Client: How does a nanobody grip a site where charged side chains flank small nonpolar residues and exposed backbone? The target is a nucleotide-binding universal stress UspA family protein from Umezawaea.

Target: MAEDDRRIVVGVDGTETAAAALRWAVRQSGYTGARLEAVLAWESPATYEWAPDLTDPADVEAAAREVLDKALADVAAPVTRSVVRGNAVRVLLDAARGAELLVLGSQGTDELKGSVGLHCLHHATCPVLVVRG

Starting nanobody: QVQLQESGGGLVQPGGSLRLSCAASGRTTNILRMSWFRQAPGKEREFVATANVYAGKNFYADSVQGRFTVSRDNAKNTVYLQMNSLKPEDTAVYYCAILGEDPDDDWRNYWGQGTQVTVSS

The predicted pose of the binder on its target:
């Protein structure tokens, strides 16, 4: 497989559990040589802790980009940054098509029921790593 | 703990070349990547290149692709940055780094002190 085709996709949402997932994804890419893609999905209208008063979709997207940029500030590899409007499960599954690994955070096994992580585990076409918080 | 020491910086004319070195010492087992960053006056620090220890693929920022080559000597725990076709916008302090690799080291980042590269006519 050509080295440029190998990707690891990691979900980012500004939480500490997503930050843990990112650290493990970065580590895994150091062993495999895969490129990293960090994906932040957002929906509008929505209430987010990082954008509590914003209603304009362009403003929400800008705030989401700042969240992603902050999360990636010290990553020692090029990272494709994807801020995508849409349902998180759909966005992550689409991004992970053809990827070697999808990496997601979880705060524990009790939070997997009905969660983005559980749905991705059921429907992903690549291996999924869930990093427990 | 890991210590990183850069060397090889200097003043060079546009179109010239320099080779930077970064030696790692201390606890150097399990290093996955040795990376180069740079910071120009008044700008944020930016990624330049990464040498992977295990995978055979190195990574470069778009601004240096094709001009810079990163390589490593694993026996000496040393990474090199060969900088060709230098431009005034490459002027910066260049830093060597090992960032966030080891959960047993609490994902600690290690930075060198930096070496100045100045490209001017």
């Amino acid at each position: 497989m050509a080295e440029d085709d190998r990707r690891i996709v990691v979900g980012v949402d500004g939480t500490e559990t997503a930050a843990a997932a990112l650290r493990w994804a970065v580590r895994q890419s150091g062993y495999t040589g895969a490129r990293l893609e960090a994906v932040l999905a957002w929906e509008s209208p929505a209430t987010y802790e990082w954008a509590p008063d914003l209603t304009d979709p362009a403003d929400v997207e800008a705030a989401a980009r700042e969240v992603l940029d902050k999360a990636l500030a010290d990553v020692a590899a090029p990272v494709t940054r994807s801020v995508v409007r849409g349902n998180a499960v759909r966005v992550l599954l689409d991004a992970a098509r053809g990827a070697e690994l999808l990496v997601l955070g979880s705060q524990g096994t009790d939070e997997l029921k009905g969660s983005v992580g559980l749905h991705c585990l059921h429907h992903a076409t690549c291996p999924v790593l869930v990093v427990r918080g | 703990q890991v210590q990183l020491q850069e060397s090889g910086g200097g003043l060079v004319q546009p179109g010239g070349s320099l080779r930077l070195s970064c030696a790692a010492s201390g606890r150097t087992t399990n290093i996955l990547r040795m990376s180069w960053f740079r910071q120009a006056p008044g700008k944020e620090r930016e990624f330049v290149a990464t040498a992977n220890v295990y995978a055979g693929k190195n990574f470069y920022a778009d601004s240096v692709q094709g001009r810079f080559t990163v390589s490593r000597d694993n026996a000496k725990n040393t990474v090199y940055l060969q900088m060709n076709s230098l431009k005034p916008e490459d002027t910066a302090v260049y830093y060597c780094a090992i960032l966030g690799e080891d959960p047993d080291d609490d994902w600690r980042n290690y930075w060198g002190q930096g070496t100045q590269v100045t490209v001017s006519s």

Consultant: It has to cover the nonpolar surface while satisfying any polar groups it buries. All structures and binding effects here are computed, not measured. Numbering is sequential along each chain, without an antibody scheme.

Client: The first step is G to I at position 56, in CDR2, where the glycine has no lasting contact.

Consultant: That is predicted to be harmless, but no gain, so it is dropped. Isoleucine finds no steady partner either.

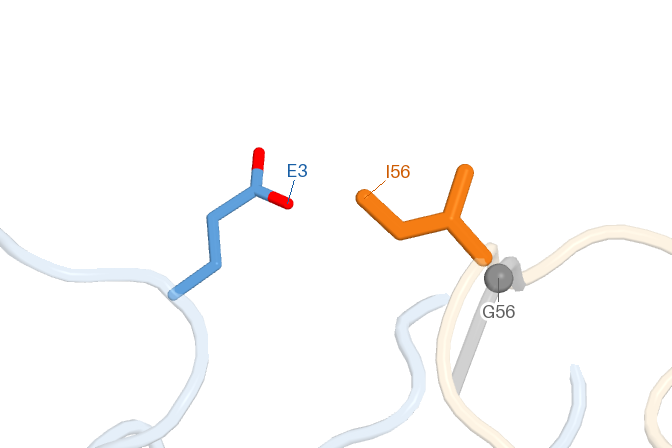
G to I at position 56 near target E3, with old side chains gray, new ones orange and target residues blue. Here and below, any dashes link polar atoms that lie close in one sampled model; some don't hold up in repeat predictions, and the text doesn't count them.

Client: What about D to K at position 102, in CDR3? The aspartate grazes target R27.

Consultant: It is predicted to impair binding severely. No reliable pose emerges, perhaps because lysine brings positive charge toward that arginine.

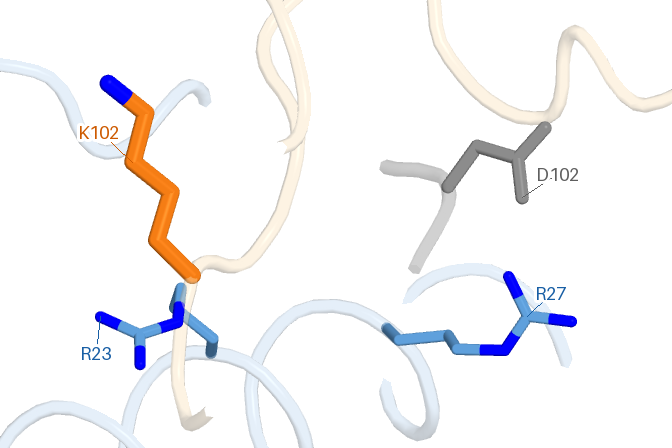
D to K at position 102, overlaid on the earlier pose beside target R23 and R27.

Client: And L to P at position 32 with E to P at position 101? The CDR1 leucine rests on target Y31, and the CDR3 glutamate's backbone hydrogen-bonds to target R27.

Consultant: The pair is predicted to be harmful, leaving the placement uncertain. Proline may distort either loop, but this step cannot separate the two.

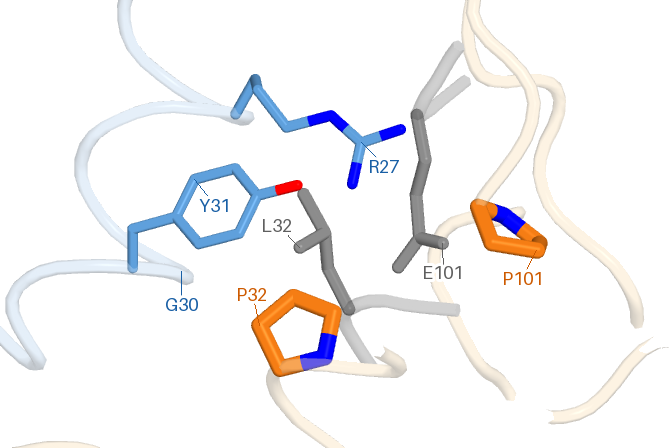
L to P at position 32 and E to P at position 101, with target R27, G30 and Y31.

Client: Next is S to R at position 35 with F to Q at position 59. The CDR1 serine brushes target A76, and the CDR2 phenylalanine lies against target R35 and P78.

Consultant: By the model, this variant is far less likely to bind, and it has no dependable pose. Crowding by the new arginine or loss of the ring could be responsible.

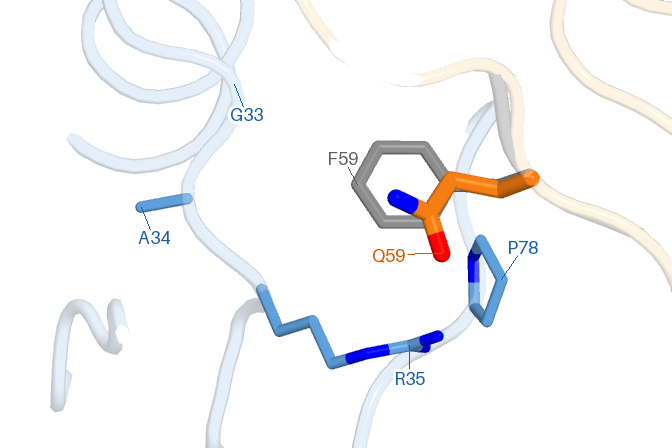
F to Q at position 59, overlaid on the earlier pose near target R35 and P78.

Client: What of Y to V at position 54, where the CDR2 tyrosine touches target Y31?

Consultant: It is predicted to improve binding, and this design replaces the start as the running best. Binder V54 and K57 now meet target G33, while binder F47 leaves target P78 and binder L99 leaves target A76. A smaller side chain may let CDR2 sit closer, though the contacts alone don't explain the gain.

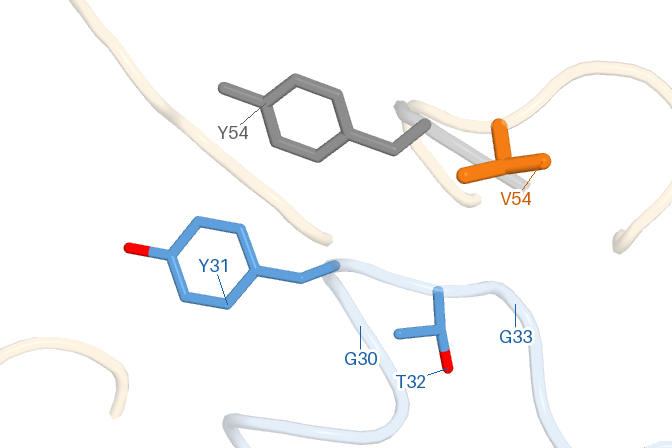
Y to V at position 54 near target Y31 and G33, with the old binder overlaid on the new pose.

Client: Now take L to P at position 32 alone. In the running best, the leucine covers target R27, G30 and Y31.

Consultant: That is predicted to be very harmful. The model cannot place the binder with confidence; proline probably sacrifices packing on the target helix and constrains CDR1.

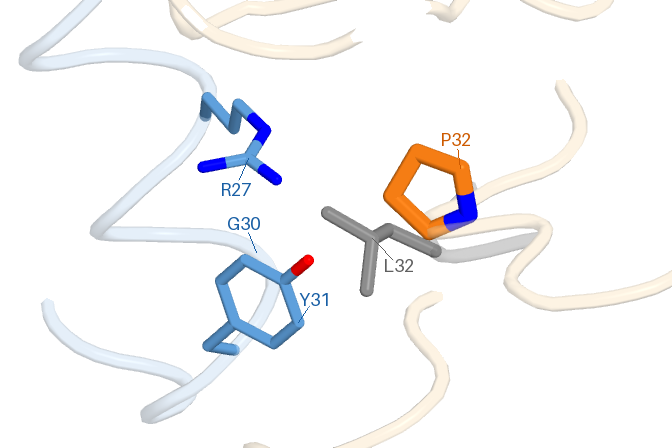
L to P at position 32, overlaid on the earlier pose beside target R27, G30 and Y31.

Client: How about R to N at position 33? This CDR1 arginine hydrogen-bonds to target S29 and the backbone of target V26.

Consultant: Binding is predicted to be greatly impaired, with no convincing pose. Asparagine is plausibly too short to reach those partners.

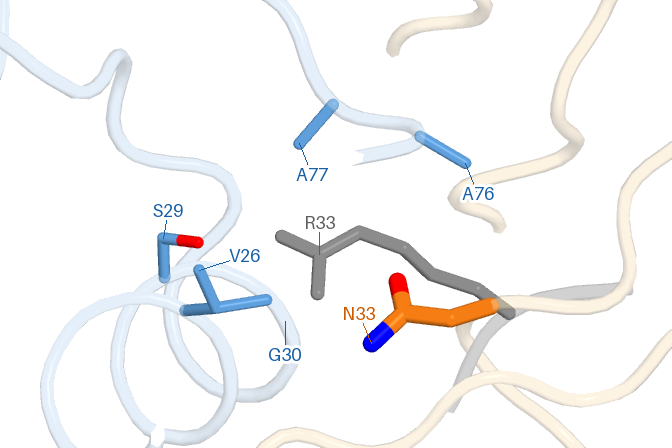
R to N at position 33, overlaid on the earlier pose near target V26 and S29.

Client: And F to R at position 59, whose ring now lies on target A77 and P78?

Consultant: The model makes binding much less likely and settles on no pose. Alanine and proline presumably suit a nonpolar ring better than a charged group, which also fits the earlier variant with glutamine here.

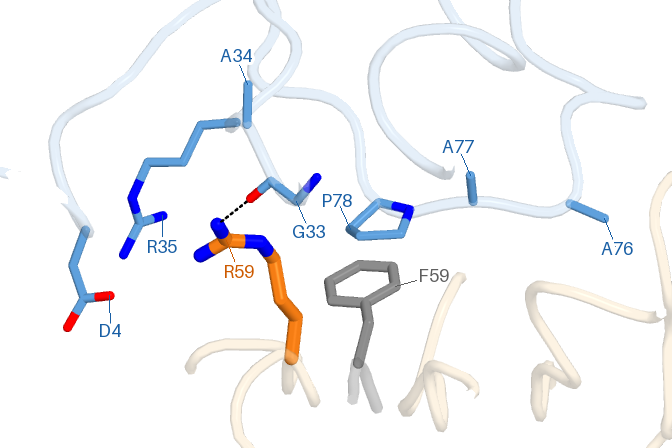
F to R at position 59, with target R35, A77 and P78.

Client: Consider L to Q at position 32 with V to Q at position 53. The leucine spans target R27, G30 and Y31, while the CDR2 valine skims target G30.

Consultant: Together they are predicted to be strongly harmful. The pose shifts, binder Q32 keeps only target Y31, and binder Q53 has no steady partner. Contacts appear elsewhere, but apparently cannot offset the lost nonpolar packing.

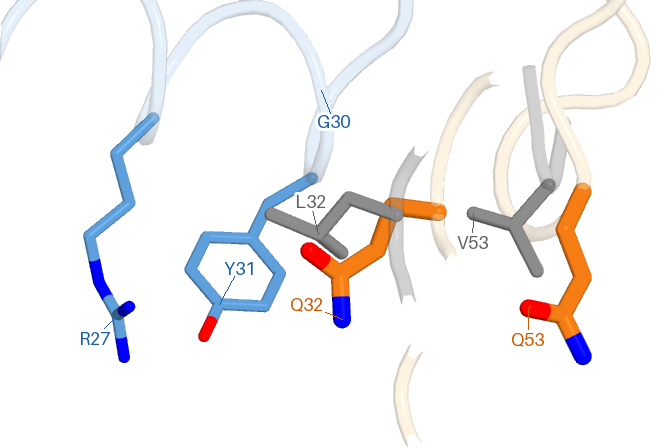
L to Q at position 32 and V to Q at position 53, with target R27, G30 and Y31.

Client: What does P to D at position 103 do? This CDR3 proline sits against target W24 and R27.

Consultant: It is predicted to impair binding sharply, and no trustworthy pose remains. Proline's packing or its hold on the loop's shape may matter more than a possible salt bridge.

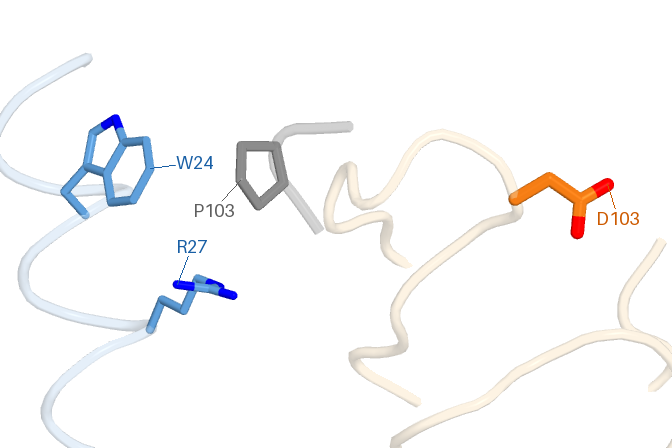
P to D at position 103, overlaid on the earlier pose beside target W24 and R27.

Client: And R to Q at position 33, replacing the arginine that bonds to target V26 and S29?

Consultant: This is predicted to be very harmful. The binder adopts a different pose, with its Q33 against target P45, suggesting that glutamine cannot hold the original site.

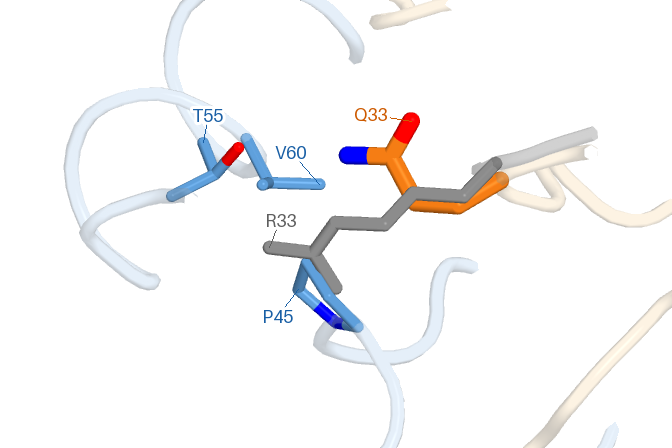
R to Q at position 33 near target P45, T55 and V60, with the old binder overlaid on the new pose.

Client: Next, V to L at position 53 with K to H at position 57. The valine just reaches target G30; the CDR2 lysine touches target G33 and forms a salt bridge with target D4.

Consultant: The pair is predicted to be harmless, and the running best stays. Binder L53 has no stable contact, and binder H57 only grazes target D4. Binder V54 gains target Y31 as binder F37 loses target A76. The salt bridge seems dispensable.

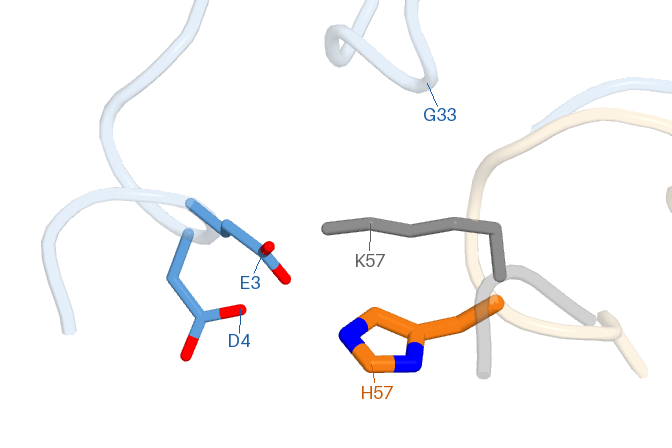
K to H at position 57, with target E3, D4 and G33.

Client: What about R to K at position 33, keeping the charge where arginine meets target V26 and S29?

Consultant: That design is far less likely to bind, by the model, and its pose is unresolved. Charge alone seems insufficient, as lysine lacks arginine's flat, multiply hydrogen-bonding tip.

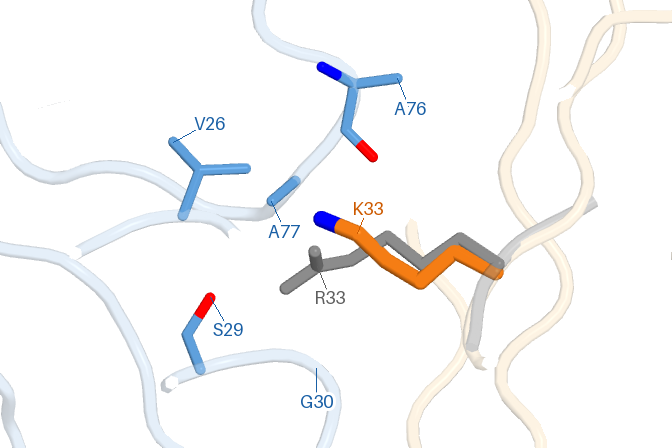
R to K at position 33, overlaid on the earlier pose near target V26 and S29.

Client: And P to E at position 103, where proline contacts target W24 and R27?

Consultant: It is predicted to impair binding greatly. The pose shifts and glutamate finds no lasting partner. As with aspartate, losing the proline ring is a likely cause.

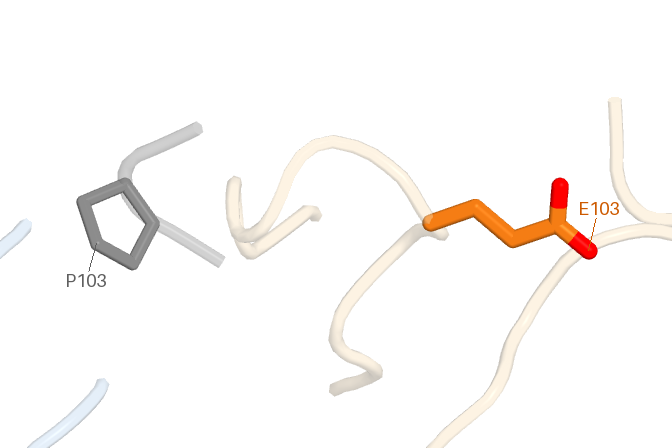
P to E at position 103, with the old binder overlaid on the new pose and no target residue close enough to draw.

Client: Take L to I at position 32 with R to F at position 33. The leucine touches target R27, G30 and Y31, and the arginine bonds to target V26 and S29.

Consultant: The pair is predicted to be helpful, and both join the running best. Binder I32 keeps target G30 and Y31, while binder F33 covers target G30, A77 and P78. In the shifted pose, binder F47 and T50 move from target A76 to P78, binder R45 bonds to target A73's backbone, and the salt bridge to target D4 goes. The ring may replace hydrogen bonds with nonpolar packing that asparagine, glutamine and lysine cannot match, but neither change is tested alone.

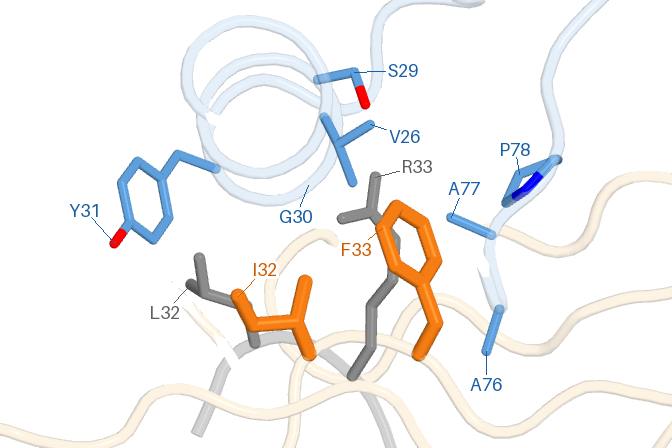
L to I at position 32 and R to F at position 33, with target G30, Y31, A77 and P78.

Client: What about L to A at position 99? This CDR3 leucine currently rests on target A76.

Consultant: Binding is predicted to improve, so the change is kept. Alanine still touches target A76, which now also meets binder A97 and hydrogen-bonds through its backbone to binder S35. Binder E101 gains packing against target R27, while binder W107 loses target R23 and V75. Less bulk probably lets the target loop settle deeper.

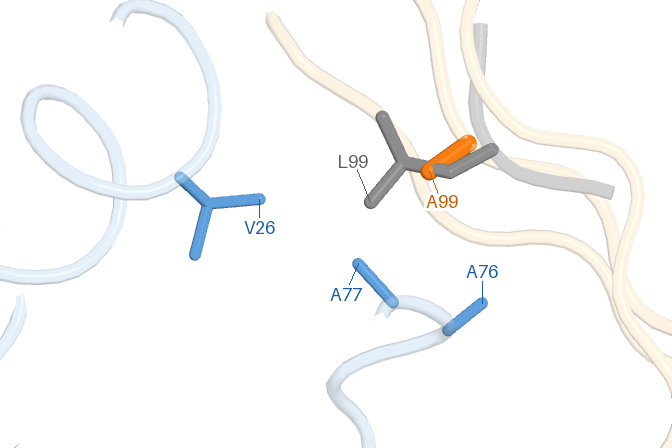
L to A at position 99, with target V26, A76 and A77.

Client: Which design is best overall?

Consultant: The one carrying I32, F33, V54 and A99. By the model, it is far more likely to bind than the start, and its interface is confidently predicted.

Final nanobody: QVQLQESGGGLVQPGGSLRLSCAASGRTTNIIFMSWFRQAPGKEREFVATANVVAGKNFYADSVQGRFTVSRDNAKNTVYLQMNSLKPEDTAVYYCAIAGEDPDDDWRNYWGQGTQVTVSS

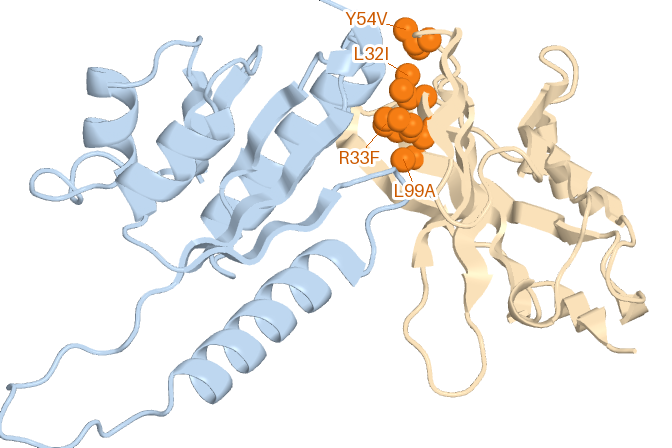
The final complex, with the target pale blue, the binder pale orange and changed side chains as orange spheres.

Client: So what does this target want from a binder?

Consultant: The predictions favor nonpolar cover for the target's helix end at G30 and Y31 and its loop from A76 to P78. On the binder, that means aliphatic side chains at 32 and 54, phenylalanine at 59, and phenylalanine at 33, at least alongside I32. A small residue at 99 appears to make room for target A76, while binder S35, R45, N109 and W111 hydrogen-bond to the target backbone there and nearby.

Positions 53, 56 and 57 tolerate some substitution. The predictions favor avoiding proline at 32, asparagine, glutamine or lysine at 33, arginine at 59, lysine at 102 and acidic residues at 103.